# Fitting an antibody to a charged, loop-rich endonuclease surface

How does a binder grip a surface made mostly of loops, where charged side chains lie among exposed backbone and small hydrophobic patches? Polar groups that give up water need new partners, and nonpolar groups need a close fit. That is the problem posed by this site on a PD(D/E)XK endonuclease domain-containing protein.

Target: MSDKELTGLAGEFEVASELCRRGFYAQLTLKSRERTDVIVTRDEGFIRVQVKSKVGSCWPGCKGVYGKDSLLFFVDFEGKDLTERPDFYLLKPGEWRSLLEEALEDKVESGKVKIDEKNIPIWPDQEFKGYDVHPEEIKEHKERWDKVEESLR

Starting antibody Fv: VH: EVKLEESGGGLVQPGGSMKLSCAASGFTNTIYYDNWVRQSPEKGLEWVAEIKDAADDDAIYYAESVKERFTILRDDSKSSVYLQMNSLRAEDTGIYYCSRVAFPIPGYPGPPRHVWGAGTTVTVSS VL: DIQMTQSPTSLSASVGETVTITCRTSENVFKYVTWYQQKQGKSPQVLVYNADNLADGVPSRFSGSGSGTQYSLKINSLQPEDFGTYYCQHKFQPPYTFGGGTKLEIK

Backbone model:
């Protein structure tokens, strides 16, 4: 496994562990499909979770999530040793779209980027999809575990 | 020790093509953000292109002045970064540097390493 | 694009003096500012990253500061080897623009 694959996997386990300790059933998917790394259930509800992890200054190339039964988690390992808990940020699909709309306003107006109906930012001239997220852009979403209850029904 | 080494520069006519290489050595298991930056007397230092490690597709960005003409590529099996330059113009003349920021893996904190190559000169002239 | 306005354009100072170079950005770059030193005929070298983190191997007489749209590089007790050209760059969102440079000359 490459270092980036291990970093991603570590973040998925960190998220699943936090969720289990908070009373949710969390299960990793076999392979990430449809931007889903973790399935979270409690009672009759379920949510699909995408996990993005970093050791660098940003989370590169994020595509985000869509649909009311989804959550986006950012996990930050930067500057953490093996005894330290990473930082966690939780965004609902609408909050992801709002981040993109605010951050990319001028580029959407000029046609340099399009945000599709699945909330993916698309850069047509570069054949690239995604947005580089920095912690300062999402600091208000830090440790918002209440969004898990909110999303389950 | 960590090192970046550019090659592939030289003289080329307007409208021509050229491929720059950046060989990386001494780097261990880390996440990389790689960039090409050029320098000319008229414009000073100018960022050209970036490729960042990401779980899905690498994040790739270009300066507006080179978009659709230049392509940044990374081949991890050869520890190399490339810049394919097409439809070259006189204003593309300059010294081209590759640079890398290397991050440690989770659990092994430390400062990121910032490395620049010595540069390779590209001259676009008749 | 985020503009980086660097001042002064040139600066003359004597060995032992303290100098400060400033960089103003057109938008908040959240301290994602890198300072470089470039000596004649050499590539730029990182002095400070993230506004105030000293890069490995850089003498402690260098320091960076700032937030929002205003950033500074300070060189205490100037040494002969410190003359050259200094640049700021933001690394927040591409394009990662550079300041115009400050040429530091020893009197």
């Amino acid at each position: 496994m490459s270092d980036k694959e291990l970093t991603g996997l570590a973040g998925e386990f960190e998220v699943a562990s936090e969720l289990c300790r908070r009373g949710f059933y969390a299960q990793l998917t076999l392979k990430s499909r449809e931007r889903t790394d973790v399935i979270v259930t409690r009672d009759e509800g379920f949510i699909r979770v995408q996990v993005k992890s970093k050791v660098g200054s940003c989370w590169p190339g994020c595509k985000g999530v869509y649909g009311k039964d989804s959550l986006l988690f950012f996990v930050d390992f930067e500057g953490k040793d093996l005894t330290e808990r990473p930082d966690f940020y939780l965004l609902k699909p609408g909050e992801w779209r709002s981040l993109l709309e605010e951050a990319l306003e001028d580029k959407v107006e000029s046609g340099k980027v399009k945000i599709d109906e699945k909330n993916i930012p698309i850069w047509p001239d570069q054949e690239f999809k995604g947005y580089d997220v920095h912690p300062e852009e999402i600091k208000e979403h830090k440790e918002r575990w209440d969004k898990v209850e909110e999303s389950l029904r | 020790e960590v090192k970046l080494e550019e090659s592939g520069g030289g003289l080329v006519q307007p409208g021509g093509s050229m491929k720059l290489s950046c060989a990386a050595s001494g780097f261990t298991n880390t996440i990389y953000y790689d960039n090409w930056v050029r320098q000319s007397p008229e414009k000073g230092l100018e960022w050209v292109a970036e490729i960042k490690d990401a779980a899905d597709d690498d994040a790739i960005y270009y300066a507006e002045s080179v978009k659709e003409r230049f392509t940044i590529l990374r081949d991890d099996s050869k520890s190399s970064v490339y810049l394919q330059m097409n439809s070259l113009r006189a204003e593309d003349t300059g010294i081209y540097y590759c640079s890398r920021v290397a991050f440690p893996i989770p659990g092994y904190p430390g400062p990121p390493r910032h490395v620049w190559g010595a540069g390779t000169t590209v001259t676009v002239s008749s | 694009d985020i503009q980086m306005t660097q001042s002064p354009t040139s600066l003359s100072a004597s060995v032992g003096e303290t100098v400060t170079i400033t960089c103003r950005t057109s938008e908040n770059v959240f301290k994602y500012v890198t300072w470089y030193q470039q000596k004649q005929g050499k590539s730029p070298q990182v002095l400070v990253y993230n506004a105030d983190n000293l890069a490995d191997g850089v003498p402690s007489r260098f320091s960076g500061s700032g937030s929002g749209t205003q950033y500074s590089l300070k060189i205490n007790s100037l040494q002969p080897e410190d003359f050259g050209t200094y640049y700021c760059q933001h690394k927040f969102q591409p394009p990662y623009t550079f300041g115009g440079g400050t040429k530091l000359e020893i009197k």

All structures and binding effects here are computed rather than measured, and they may be mistaken. Numbering is sequential along each chain. Each round tests replacements on the template, the best design so far.

## The loops across the site

What does heavy-chain A55P + G107E do to the starting design? The pair is predicted to be beneficial and becomes the template. Heavy-chain Ala55 has no steady contact, whereas proline rests against target Thr7 and Val55. Heavy-chain Gly107 grazes target Lys80, Asp81 and Leu82, while glutamate finds no lasting partner. The pose also shifts, and heavy-chain Asp56 gains hydrogen bonds to the target backbone at Val55 and Gly56. Neither replacement can be credited alone.

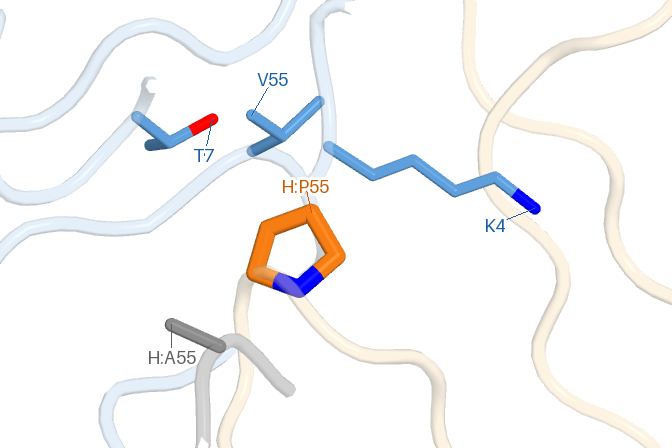
Heavy-chain A55P near target Lys4, Thr7 and Val55, with the old side chain gray, the new one orange and the target blue. Here and below, any dashes link polar atoms that lie close in one sampled model; the text counts only contacts that most of the models share.

How does heavy-chain Y33N + light-chain F92S fare? It underperforms badly in silico. In the template, heavy-chain Tyr33 lies against target Gly56 and Ser57 and hydrogen-bonds to the latter's backbone, while light-chain Phe92 covers target His134 and Glu137. The variant yields no reliable pose. Shrinking both aromatics may remove too much contact surface, though their shares cannot be separated.

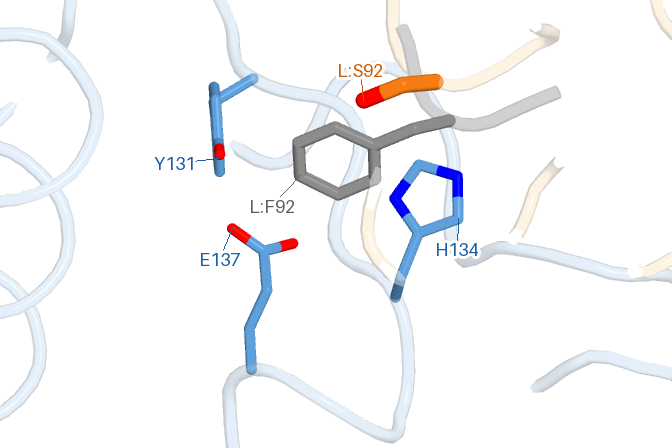
Light-chain F92S beside target Tyr131, His134 and Glu137.

Does heavy-chain T30Q make a difference? It is predicted to be neutral, so threonine stays. Neither side chain touches the target steadily, and the longer amide apparently finds nothing useful to reach.

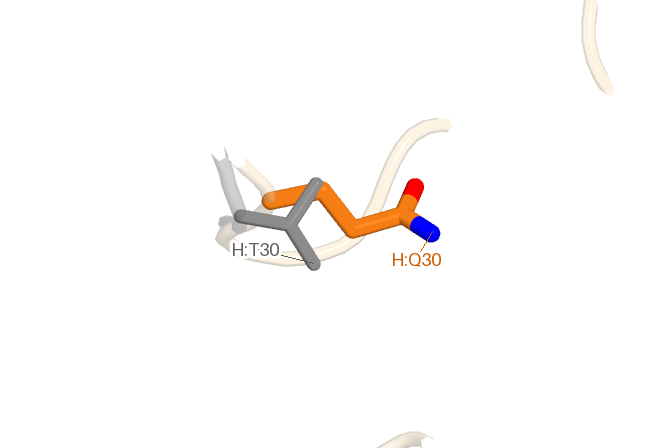
Heavy-chain T30Q, with no target residue close enough to draw.

## CDR-H2 and the surface around target Lys4 and Pro60

What comes of heavy-chain A54N? The predicted effect is positive, and asparagine joins the template. Alanine only brushes target Lys4, but asparagine settles against target Pro60 and hydrogen-bonds to its backbone. A compact amide plausibly suits this exposed stretch of main chain. Other bonds rearrange too: heavy-chain Thr30 gains one to target Asp3, while heavy-chain Asp56 loses its two to the target backbone.

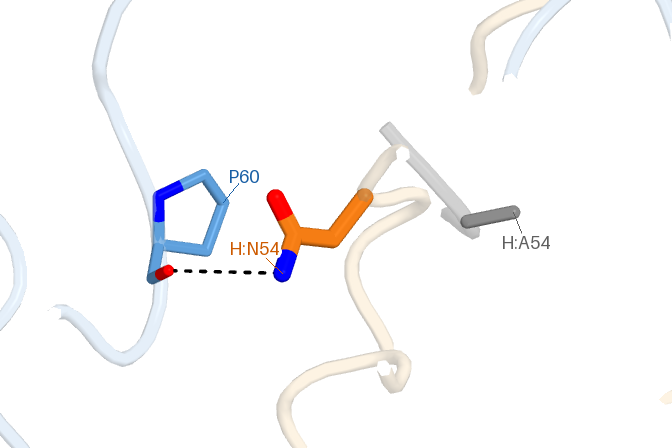
Heavy-chain A54N next to target Pro60.

What happens with heavy-chain K52F + P104I? The result is a large predicted loss. Heavy-chain Lys52 lies along target Cys58 and Pro60 and ends in a salt bridge to target Asp132; heavy-chain Pro104 just skims target Val55. No dependable pose emerges afterward. Phenylalanine cannot pair with a carboxylate, which may be the cause, but removing the proline could also reshape CDR-H3.

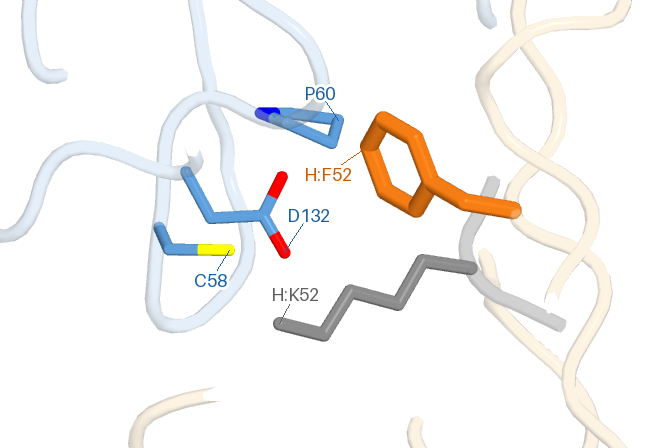
Heavy-chain K52F with target Cys58, Pro60 and Asp132.

And heavy-chain D53Y? It underperforms the template in silico. Aspartate both touches target Lys4 and forms a salt bridge with it. Tyrosine keeps the contact without the charge, and heavy-chain Ile31 loses touch with that lysine. The position appears to need an acid more than a broad ring.

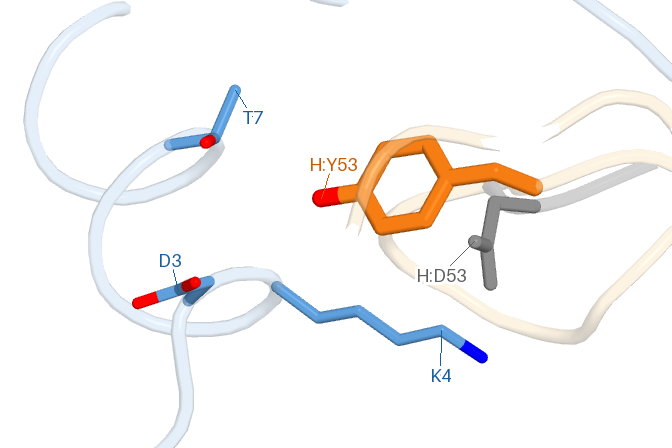
Heavy-chain D53Y near target Asp3, Lys4 and Thr7.

Where does heavy-chain K52L + N54Y lead? The pair is predicted to be strongly deleterious. Leucine still meets target Pro60 but gives up Cys58 and the salt bridge to Asp132. Tyrosine also stays against Pro60, trading asparagine's backbone hydrogen bond for one to target Lys52. Heavy-chain Asp58 loses its salt bridge to target Lys4 as well. Lost charge pairing is a plausible cause, although neither replacement is tested alone.

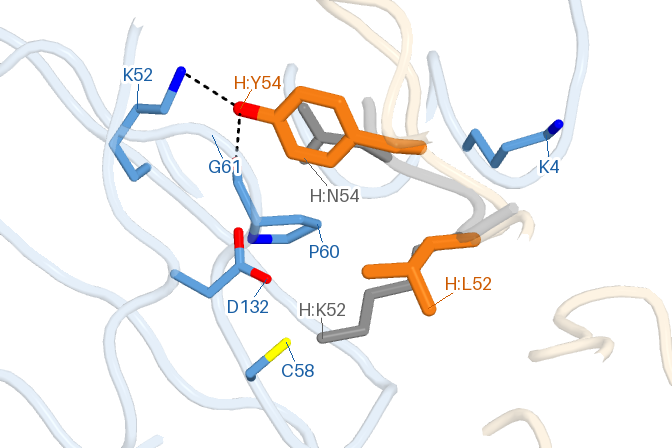
Heavy-chain K52L + N54Y among target Lys4, Lys52, Cys58, Pro60 and Asp132.

What about heavy-chain N54I on its own? The predicted effect is strongly negative. Isoleucine remains against target Pro60 but cannot hydrogen-bond to its backbone, and the salt bridge between heavy-chain Asp56 and target Lys52 disappears. A branched, nonpolar side chain seems ill suited here, perhaps because it also unsettles the loop.

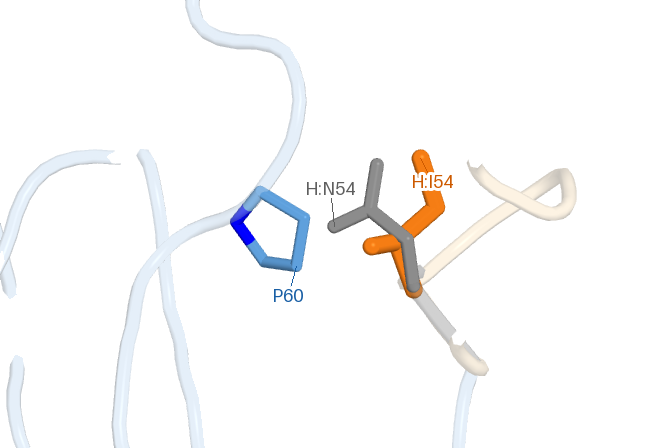
Heavy-chain N54I beside target Pro60.

How does heavy-chain P55W compare? It brings a predicted loss. Proline now sits against target Lys4 and Gly8. Tryptophan keeps both, adds target Thr7, Ser53 and Lys54, and hydrogen-bonds to the Ser53 backbone. Those added contacts do not explain the outcome. Proline's restraint on the loop may matter, as may the loss of a backbone hydrogen bond between heavy-chain Pro106 and target Leu82.

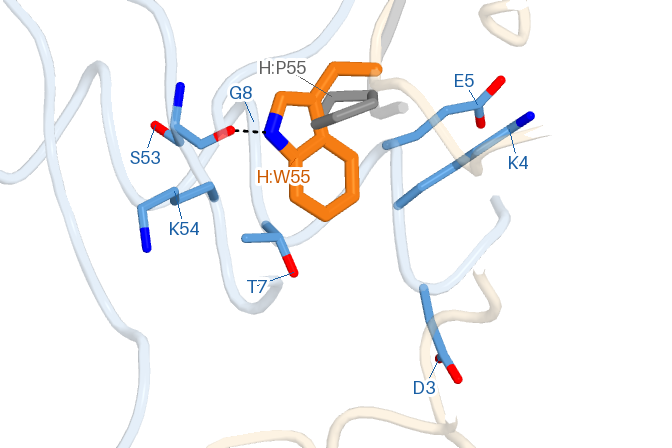
Heavy-chain P55W with target Lys4, Thr7, Gly8, Ser53 and Lys54.

## The patches around target His134 and Val55

What follows from light-chain F92P? The variant falls far below the template in silico. Phenylalanine contacts target His134 and Glu137, and its backbone hydrogen-bonds to His134. Proline retains only the nonpolar contact with His134. It has neither a backbone NH nor an aromatic ring, so both bonding and coverage probably suffer.

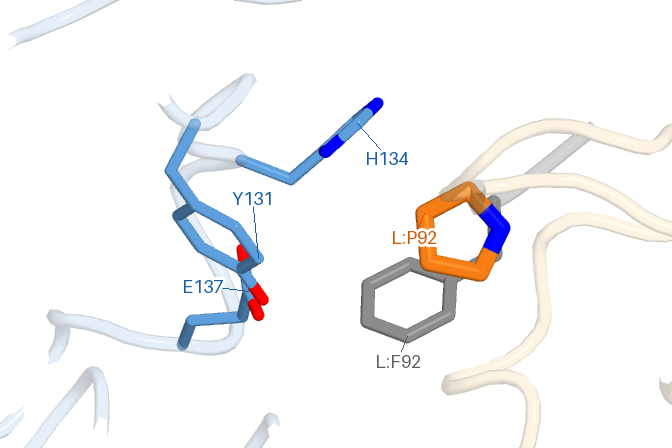
Light-chain F92P near target Tyr131, His134 and Glu137.

Does heavy-chain F103Y change the picture? It outperforms the template in silico and is carried forward. Both rings lie over target Val55, Gly56 and Ser57, but tyrosine adds a hydrogen bond to Ser57. The hydroxyl likely helps by supplying a polar partner while preserving the ring's fit. Heavy-chain Ile105 also picks up contact with target Asp3.

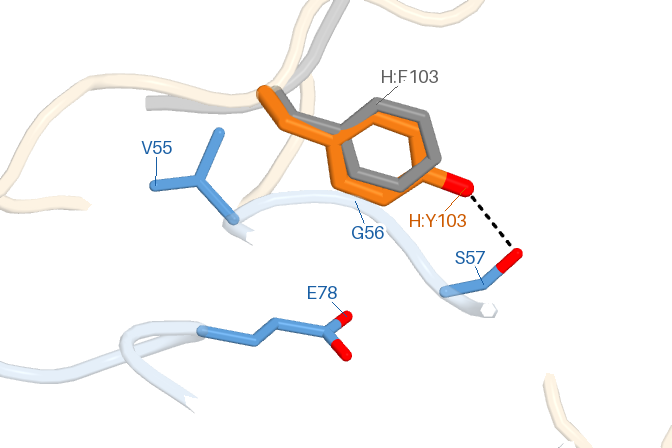
Heavy-chain F103Y with target Val55, Gly56, Ser57 and Glu78.

What does heavy-chain I31R bring? There is essentially no predicted change, and isoleucine stays. Arginine keeps the contacts with target Asp3, Lys4 and Val55 and adds a hydrogen bond to the Asp3 backbone. However, heavy-chain Asp53 and Pro55 no longer lie snugly against target Lys4, so gains and losses may cancel.

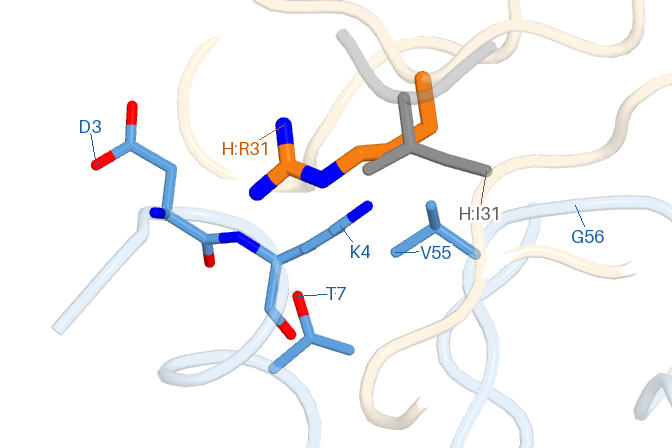
Heavy-chain I31R beside target Asp3, Lys4 and Val55.

How does light-chain F30K + Q93Y turn out? Together they are predicted to be deleterious. Light-chain Phe30 touches target Glu136 and Glu137; lysine reaches only Glu136 and forms no salt bridge. Light-chain Gln93 hydrogen-bonds to target Tyr131, His134 and the Asp132 backbone, whereas tyrosine abandons all three and leans on target Lys107. Losing that network is a likely cost, though either replacement could contribute.

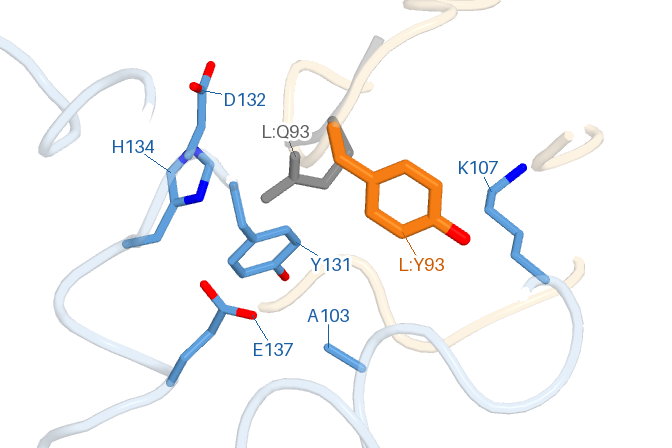
Light-chain Q93Y among target Lys107, Tyr131, Asp132 and His134.

## Loop positions in CDR-H2 and CDR-H3

What is the effect of heavy-chain N54G? The predicted effect is negative. In this template, asparagine rests on target Pro60 without a steady hydrogen bond, so that bond is probably not its whole contribution. Glycine hardly reaches Pro60, and heavy-chain Asp53 and Pro55 loosen against target Lys4. Taken with the alanine and isoleucine results, this suggests that both size and polarity matter.

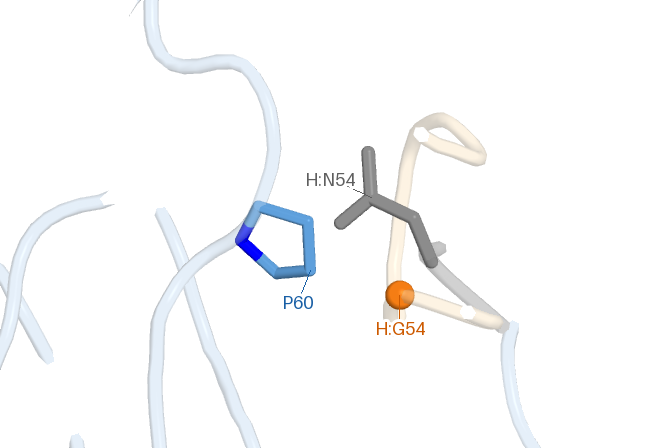
Heavy-chain N54G next to target Pro60.

And what of heavy-chain P106G? It performs about as well as the template in silico and is not adopted. Proline contacts target Phe77 and Asp81, while glycine merely grazes target Lys80, Asp81 and Leu82. Its neighbors may compensate: heavy-chain Ile105 reaches target Val55, and heavy-chain Pro109 meets target Gly79 and Lys80.

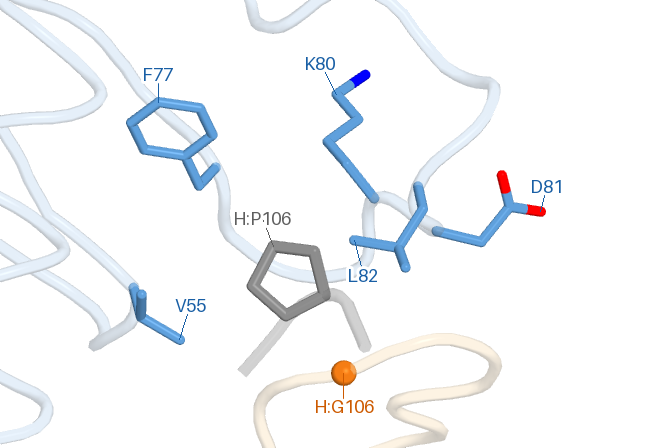
Heavy-chain P106G near target Phe77, Lys80, Asp81 and Leu82.

## The interface as a whole

The best design carries heavy-chain A54N + A55P + F103Y + G107E. It far outperforms the starting antibody in silico, and its interface is predicted with confidence.

Final Fv: VH: EVKLEESGGGLVQPGGSMKLSCAASGFTNTIYYDNWVRQSPEKGLEWVAEIKDNPDDDAIYYAESVKERFTILRDDSKSSVYLQMNSLRAEDTGIYYCSRVAYPIPEYPGPPRHVWGAGTTVTVSS VL: DIQMTQSPTSLSASVGETVTITCRTSENVFKYVTWYQQKQGKSPQVLVYNADNLADGVPSRFSGSGSGTQYSLKINSLQPEDFGTYYCQHKFQPPYTFGGGTKLEIK

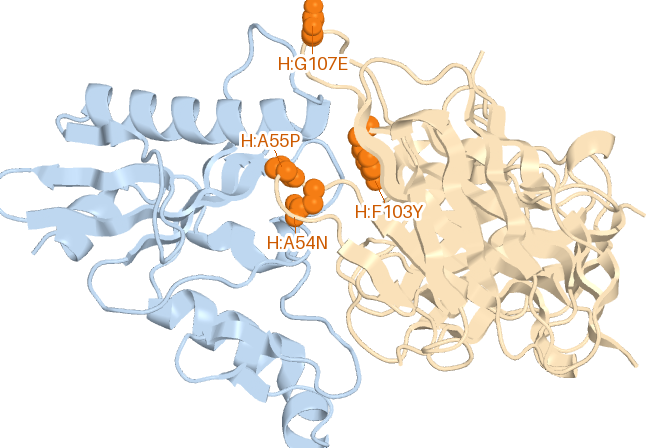
The final complex, with the target pale blue, the binder pale orange and side chains that differ from the start as orange spheres.

The predictions favor a binder that matches this target's charges and fits its loops with rings and compact polar groups. On the heavy chain, that means aspartate at 53 for target Lys4, asparagine at 54 against target Pro60, proline rather than tryptophan at 55, and tyrosine at 103 for target Ser57. On the light chain, phenylalanine at 92 covers target His134 while its backbone forms a hydrogen bond.

Heavy-chain Tyr33 and Lys52 and light-chain Phe30 and Gln93 also look worth keeping, although they are replaced only in paired changes. Heavy-chain positions 30, 31 and 106 tolerate the alternatives tried. The predictions argue against removing salt bridges, placing isoleucine or glycine at heavy-chain 54, putting proline at light-chain 92, or adding bulk simply to touch more of the target.